Interviewer: The target is the tail assembly chaperone E/41/14-like protein from Streptomycetaceae.

Target sequence: MAAEIRVESLGDREYLVRVEEETTEASTRVRVTDAVVERPGVGAAEESRIVRETVAFLIERQPVIDIPPMIDLDDLADAYGEAYLADLERRLAAN

Starting minibinder sequence: NGGEEEERRRQRRRFRRLQALAKQLFAYLMGGAPLADIERVFEEFKAAFEAVKAAAPGDPFTYLMRRFLEKMRAEVEDVRRADQ

Computed backbone of the complex, before any changes:
């Protein structure tokens, strides 16, 4: 069974993201920050989709249970660099 | 290999403890828990983070948790100031 990602807006550029995968579930609050959306291939997309694709990227590389309770997109970009940013642009362009 | 499998299990326990403390700390700060409770959980969280950092210093997830810790440190300092 594939992971299910649900995104709910909390306002103020914050989103509650719930991830369910078989018997594992986790949630995290994601804050959309300016540096990531300043990229042209990213900033044109809706924020909820940016958040969904970001969490999809993360859970492919880390167990769902290890996700921090709060993530700023800039911190994720600092951690993964172009591996994240280029992948995000590609995912957003595909739909 | 039994040694690698046991180390993998120990690392999973470290991350689980760290995540649980991170969630507790975040909930306390957002819910306005007493400063003493916030400080107690924050100290436990910092100790749990050091264990993860020692075992996985270059892991991007360790970096993400470090950034979370720094943000929570700032929130705890704000609570301390407001408490005075």
């Amino acid at each position: 069974m594939a992971a299910e990602i649900r995104v709910e807006s909390l306002g103020d550029r914050e989103y509650l993201v719930r991830v369910e995968e078989e018997t594992t579930e986790a949630s995290t609050r994601v804050r959309v920050t300016d540096a990531v959306v300043e990229r042209p291939g990213v900033g044109a997309a809706e924020e909820s989709r940016i958040v969904r694709e970001t969490v999809a990227f993360l859970i492919e590389r880390q167990p769902v249970i290890d996700i921090p309770p709060m993530i700023d997109l800039d911190d994720l970009a600092d951690a993964y660099g172009e591996a994240y940013l280029a992948d995000l642009e590609r995912r957003l362009a595909a739909n | 290999n039994g040694g690698e499998e046991e180390e993998r299990r120990r690392q999973r326990r470290r991350f689980r403890r760290l995540q649980a403390l991170a969630k507790q700390l975040f909930a306390y700060l957002m819910g306005g828990a007493p400063l003493a409770d916030i400080e107690r959980v924050f100290e436990e969280f910092k100790a749990a983070f050091e264990a993860v950092k020692a075992a996985a210093p270059g892991d991007p997830f360790t970096y993400l948790m470090r950034r979370f810790l720094e943000k929570m440190r700032a929130e705890v300092e704000d609570v301390r100031r407001a408490d005075q």

Every structure and outcome here is computed by a prediction model, and none is measured.

What would you anticipate from R12W in the binder?

Designer: Essentially no change in predicted binding. On the binder's first helix, R12 rests against target P63 and forms a salt bridge with target D66. Tryptophan makes no lasting contact, so those interactions seem dispensable. The starting design remains our reference.

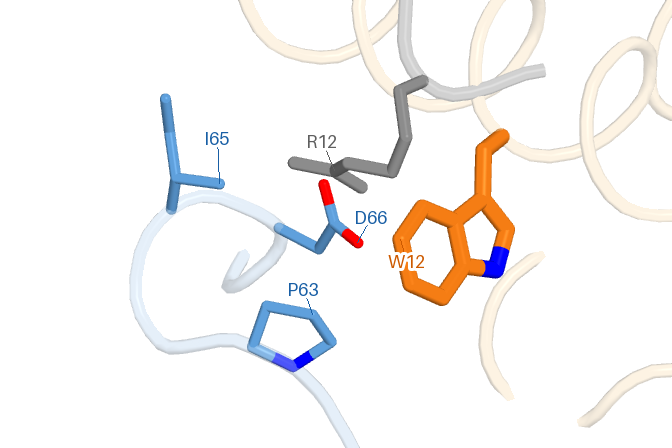
R12W, with the old side chain gray, the new one orange, and target P63, I65 and D66 blue. Here and below, any dashes link polar atoms that lie close in one sampled model; the discussion ignores those that don't recur across predictions.

Interviewer: Should I worry about L64G?

Designer: Yes, binding is predicted to worsen greatly. L64, on the binder's third helix, lies against target D75, L76 and A79. With glycine, the binder cannot be placed reliably. The edit removes a hydrophobic anchor and may also loosen the helix.

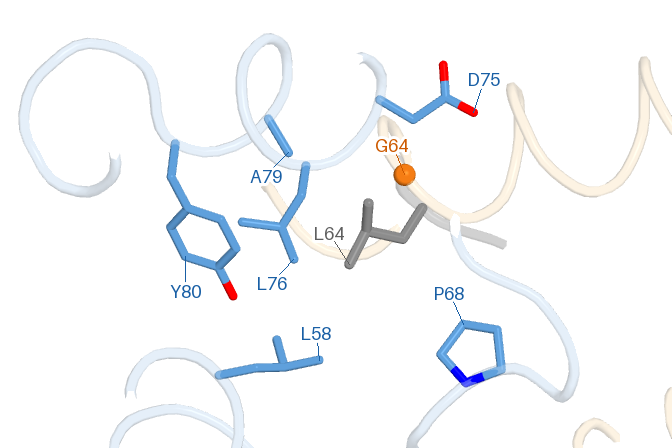
L64G laid onto the reference's pose, beside target L58, P68, D75, L76, A79 and Y80.

Interviewer: Does R12Y cost us anything?

Designer: No, predicted binding holds, and the reference stays. Tyrosine gives up the salt bridge and only grazes target I65, again suggesting that this position contributes little.

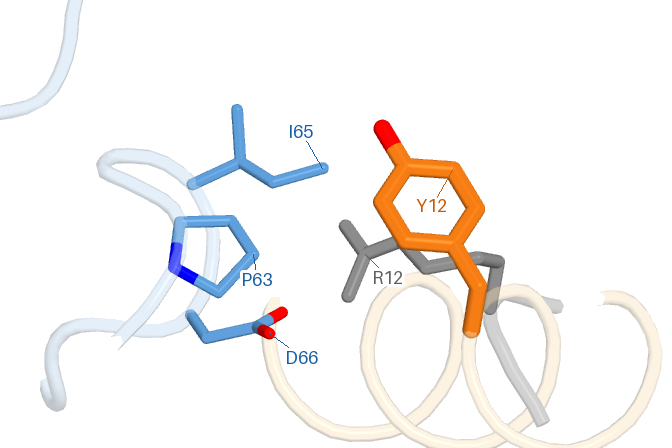
R12Y near target P63, I65 and D66.

Interviewer: What is the expected outcome of F68R?

Designer: Probably much weaker binding. The binder's F68, on the third helix, sits against target P69 and M70, whereas the arginine variant has no dependable predicted placement. A charged group is presumably a poor substitute for a ring on that nonpolar patch.

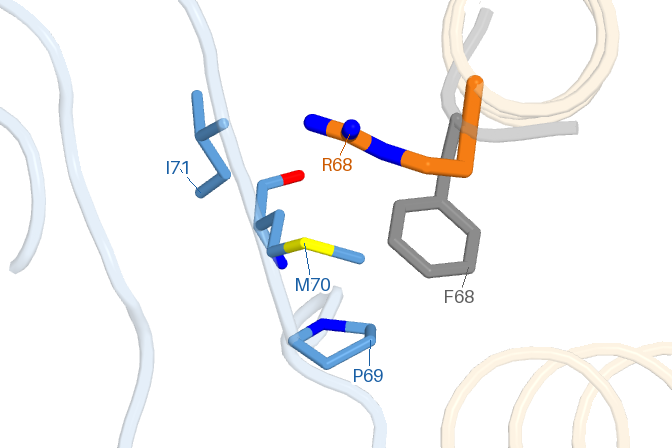
F68R with target P69, M70 and I71.

Interviewer: If you tried Q19F, what would you anticipate?

Designer: About the same predicted binding, so it isn't kept. The first-helix glutamine hydrogen-bonds to the backbone of target I67, while phenylalanine lies along target D66, I67 and P68. Contacts with target R29 and A79 disappear elsewhere, so gains and losses may cancel.

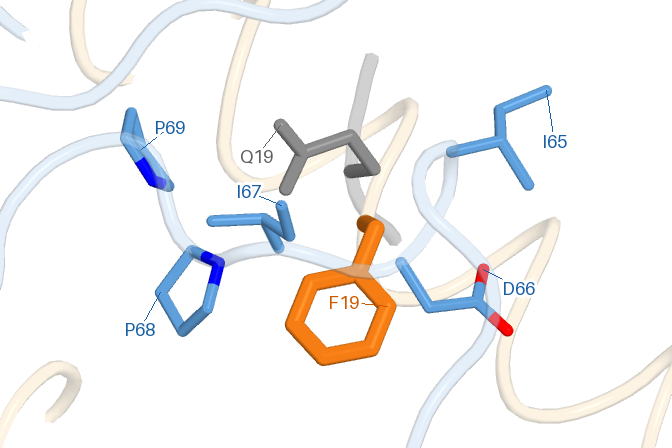
Q19F beside target I65 through P69.

Interviewer: Is there reason to worry about A22I, Y63F and K71Q together?

Designer: Yes, predicted binding falls sharply, and the binder's placement becomes uncertain. In the reference, binder A22 touches target P69, binder Y63 meets target D78 and A79, and binder K71 forms salt bridges with target D72 and D75. Lost charge pairing or crowding could be responsible, but no edit is isolated.

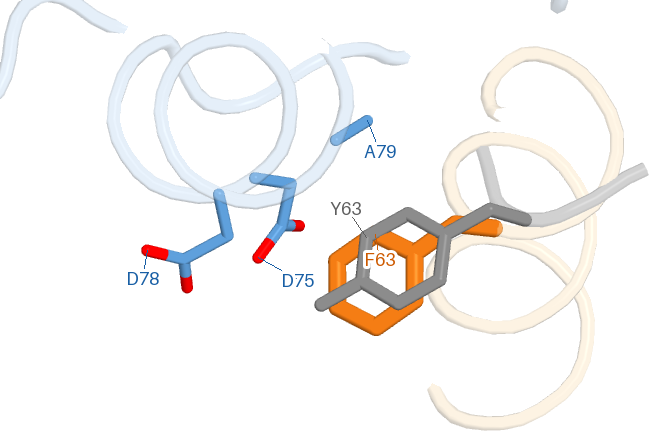
Y63F with target D75, D78 and A79.

Interviewer: Does R67H cost any binding?

Designer: No, it is predicted to gain binding, and becomes the reference. This third-helix arginine forms a salt bridge with target D75. Histidine still touches that aspartate and also meets target D78 with a hydrogen bond, so a compact polar ring may fit the acidic pair better. Nearby, binder L64 exchanges target A79 for L58.

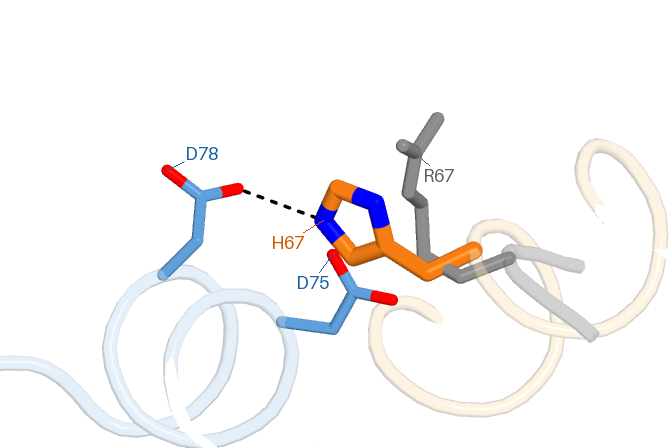
R67H beside target D75 and D78.

Interviewer: What outcome do you expect from F26A?

Designer: A large drop in predicted binding, so phenylalanine stays. On the first helix, binder F26 covers target P69 and M70, and alanine reaches only the proline. A methyl group may leave too much of that surface uncovered.

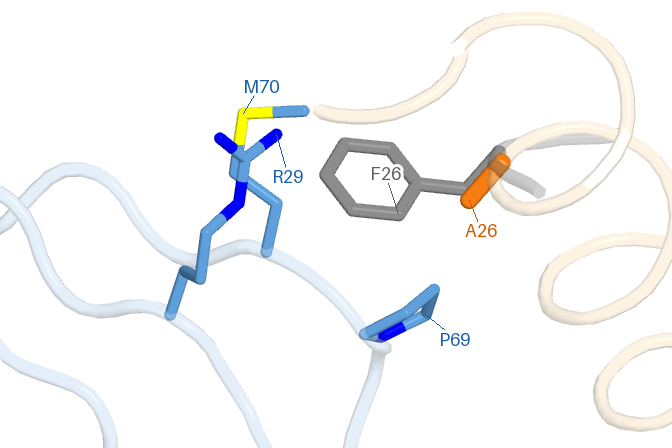
F26A with target R29, P69 and M70.

Interviewer: What would you anticipate from Q19M with Y63I?

Designer: A predicted improvement, and both join the reference. Methionine trades hydrogen bonds to the target backbone for packing along target D66, I67 and P68. Isoleucine, on the third helix, keeps tyrosine's contact with target A79. Binder R16 also gains a salt bridge to target D66, and binder K23 a hydrogen bond to the backbone of target I65. Nonpolar side chains may fit well here, though neither edit can take sole credit.

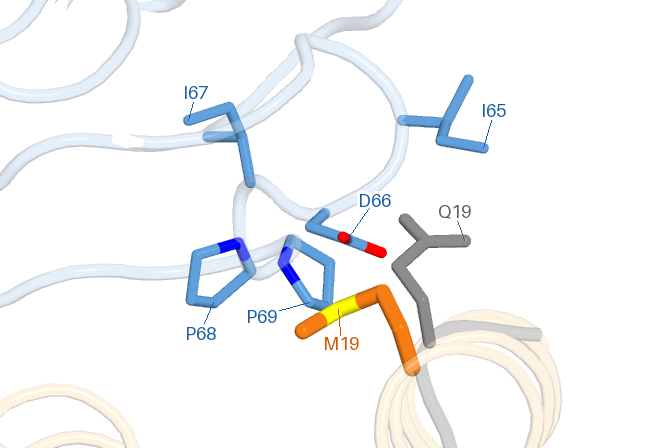
Q19M alongside target I65 through P69.

Interviewer: I'm worried R16D might hurt binding. Should I be?

Designer: No, it is predicted to enhance binding, and is carried forward. The first-helix arginine touches target I65 and pairs with target D66. Aspartate loses both interactions and puts a negative charge near that same D66. This would ordinarily be repulsive, so the contacts don't explain the gain.

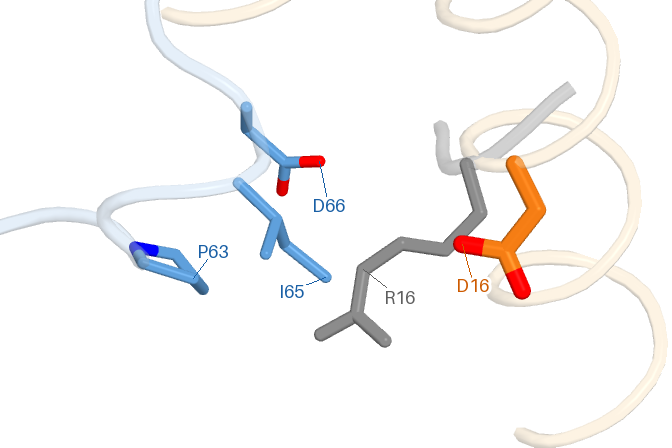
R16D near target P63, I65 and D66.

Interviewer: Do R12Y and I63V together cost us anything?

Designer: Yes, modelled binding declines, so neither is kept. Tyrosine loses the salt bridge to target D66, and the shorter valine retains target A79 but loses target D78. R12Y is harmless in the starting design, which casts suspicion on valine, but the reference has changed since that step.

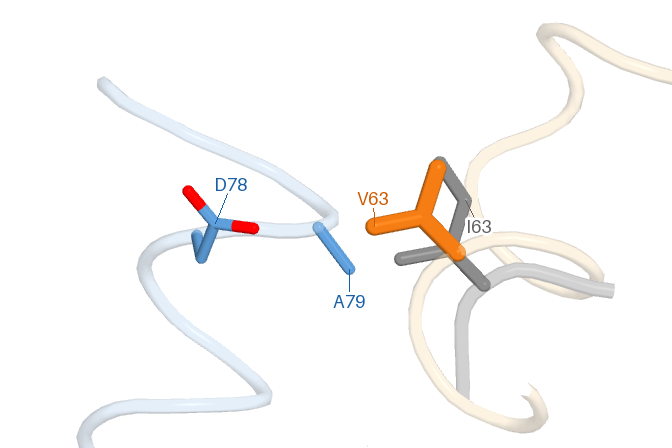
I63V beside target D78 and A79.

Interviewer: What is the expected outcome of F26L, H67K and D78E in the binder?

Designer: Probably diminished binding, so the reference stands. Leucine keeps contact with target P69 and M70, and binder position 78 has no steady contact either way. Lysine replaces histidine's hydrogen bonds to target D75 and D78 with a salt bridge to the latter, while binder R66 loses its own bridge there. The two positive side chains may be competing.

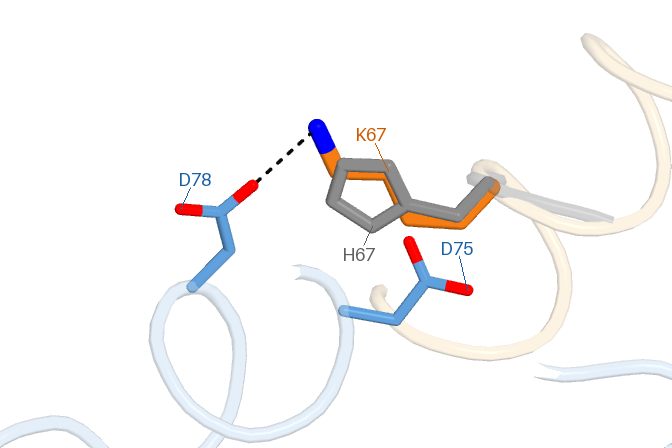
H67K with target D75 and D78.

Interviewer: And if you tried F26L alone?

Designer: Essentially no predicted change, so it isn't adopted. Leucine holds target M70 and lets go of target P69, which binder A22 picks up. That points to H67K, D78E or the combination as the cause of the previous step's decline.

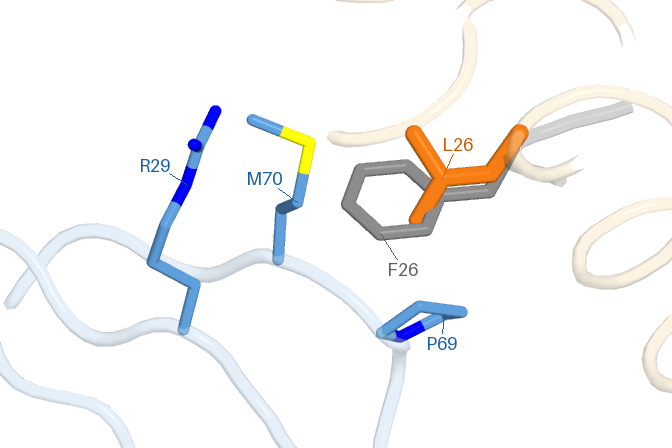
F26L near target R29, P69 and M70.

Interviewer: Should F45A, K46Q and F61H together worry me?

Designer: No, they seem to leave predicted binding alone, and the reference is unchanged. The first two sit on the second helix, with no persistent target contact. On the third helix, histidine touches target Q62 where phenylalanine touches target D66, a shift that appears tolerable.

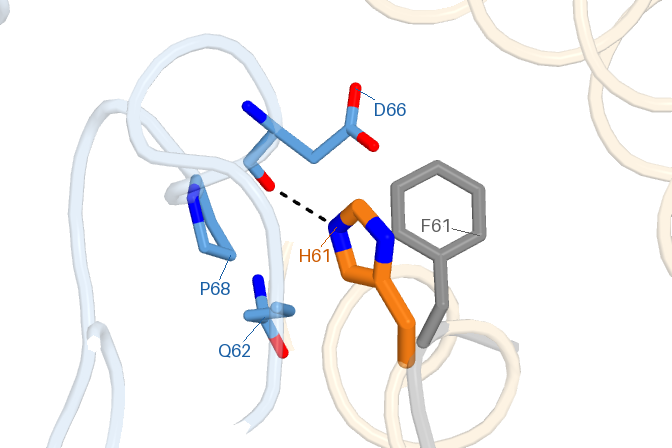
F61H with target Q62, D66 and P68.

Interviewer: Is there a cost to combining K23R, F26Y and P60Q?

Designer: No, modelled binding holds, though the set isn't kept. On the first helix, binder K23 only brushes the target, while arginine hydrogen-bonds to the backbone of target S27 and I67. Tyrosine preserves the contacts with target P69 and M70, and glutamine the one with target Y80. Binder R66 loses its salt bridge, perhaps offsetting the new bonds.

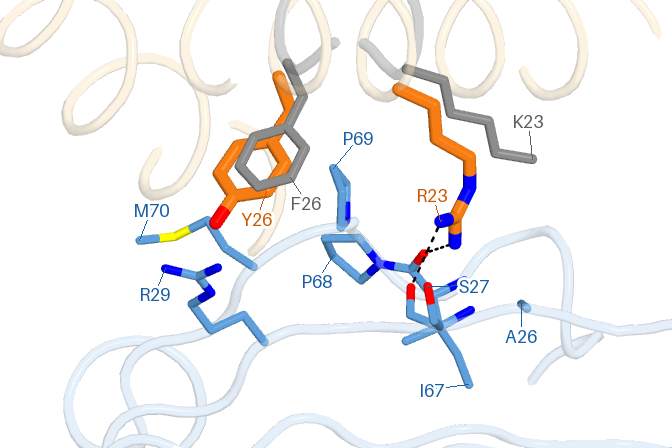
K23R and F26Y with target A26, S27, R29 and I67 through M70.

Interviewer: What do you expect from D16V, F61Y and M72W?

Designer: Much weaker predicted binding, so all are dropped. Valine makes no stable contact, and tyrosine meets target Q62 and hydrogen-bonds to the backbone of target D66. Tryptophan settles against target M70, which binder M72 only skims, while binder F68 and K71 both lose that contact. The bulky ring may displace them, but this step doesn't isolate it.

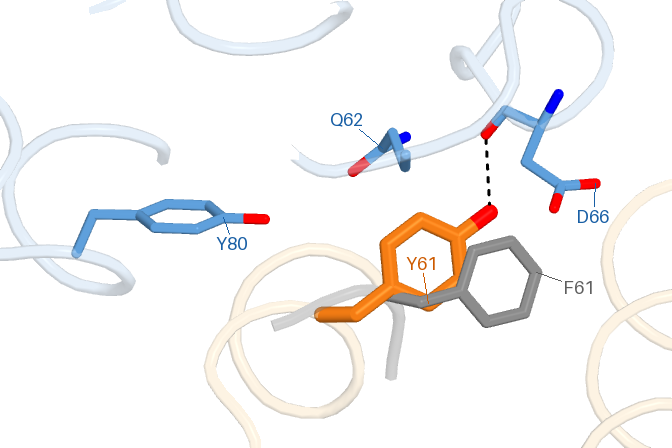
F61Y beside target Q62, D66 and Y80.

Interviewer: If you tried F15N, F68M and K71Y, what would you anticipate?

Designer: A decline in predicted binding, leaving the reference in place. Binder position 15, on the first helix, hardly reaches target D66 either way, and methionine keeps phenylalanine's contacts with target P68, P69 and M70. Tyrosine gains a hydrogen bond to target R29 but forfeits lysine's salt bridges to target D72 and D75. That loss is a plausible cause, though the other edits may contribute.

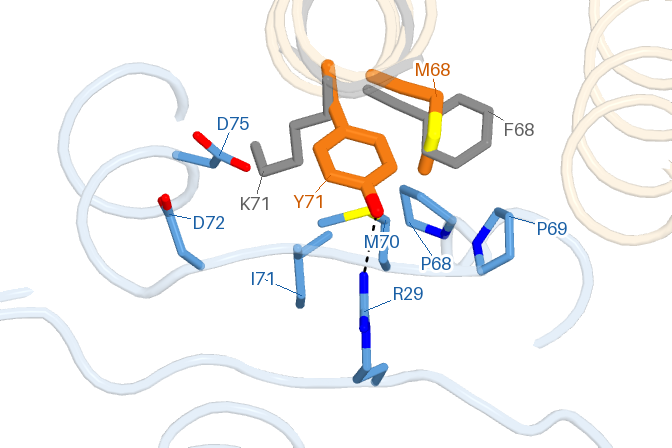
F68M and K71Y with target R29, P68 through D72, and D75.

Interviewer: Should I be concerned about N1S, F15V and K23R?

Designer: No, binding is predicted to improve, and this becomes the reference. The binder's first residue stays out of the interface, and valine, like phenylalanine, just grazes target D66. Arginine hydrogen-bonds to the backbone of target I65, while binder A22 gains target P69 and binder L64 gains target L58. The new bond may help, but K23R also appears in a neutral combination, so the credit belongs to the set.

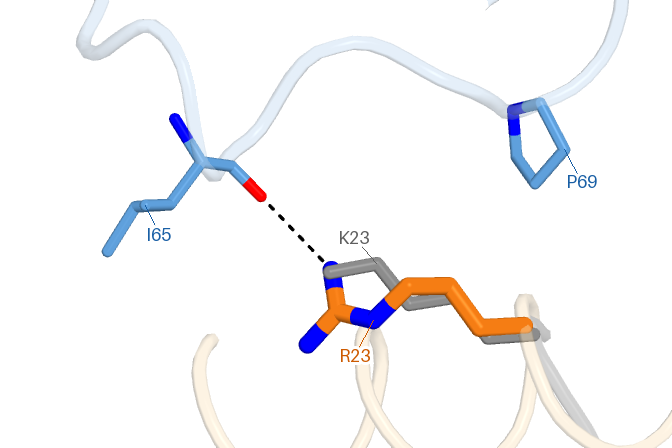
K23R near target I65 and P69.

Interviewer: Does F26K cost us anything?

Designer: No, predicted binding holds, and the reference stays. Lysine keeps target P69 but loses target R29 and M70. Alanine also reaches only that proline, yet fares far worse in an earlier reference, so contacts alone don't explain the difference. Lysine's long carbon chain may offer cover that alanine cannot.

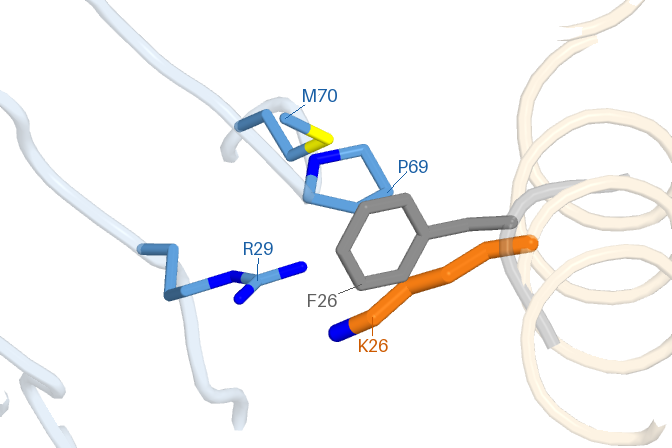
F26K with target R29, P69 and M70.

Interviewer: Which design ranks best overall?

Designer: The one carrying N1S, F15V, R16D, Q19M, K23R, Y63I and R67H. It ranks far above the start, with a confidently predicted interface.

Its sequence: SGGEEEERRRQRRRVDRLMALARQLFAYLMGGAPLADIERVFEEFKAAFEAVKAAAPGDPFTILMRHFLEKMRAEVEDVRRADQ

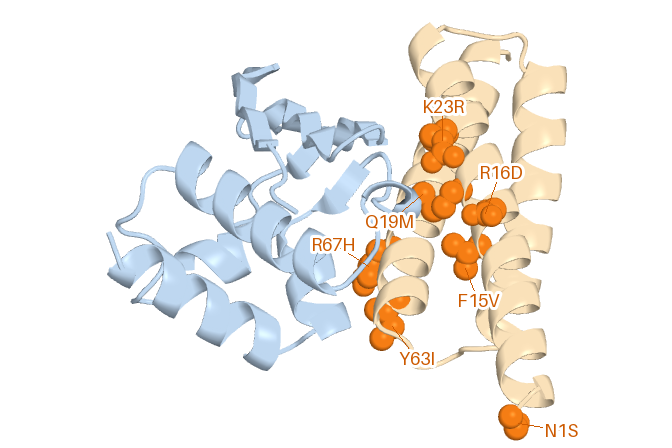
The whole final complex, with the target pale blue, the binder pale orange, and side chains that differ from the start as orange spheres.

Interviewer: What does this target want from a binder?

Designer: The predictions favor hydrophobic anchors bordered by partners for the target's aspartates. On the third helix, that means binder L64 against target L58, L76 and A79, and binder F68 against target P68, P69 and M70. Beside them, they favor a positive binder K71 pairing with target D72 and D75, and binder H67 hydrogen-bonding to target D75 and D78.

On the first helix, binder position 26 seems to need a sizeable side chain over target P69, though not necessarily an aromatic one. Binder M19, R23 and I63 are favored as parts of combinations, and binder D16 for reasons the contacts leave unclear. Binder position 12 is tolerant when edited alone.

The predictions argue against glycine at binder position 64, alanine at 26 and arginine at 68. Less certainly, since the evidence comes from combined edits, they also discourage removing the charge at binder position 71 or adding bulk at 72.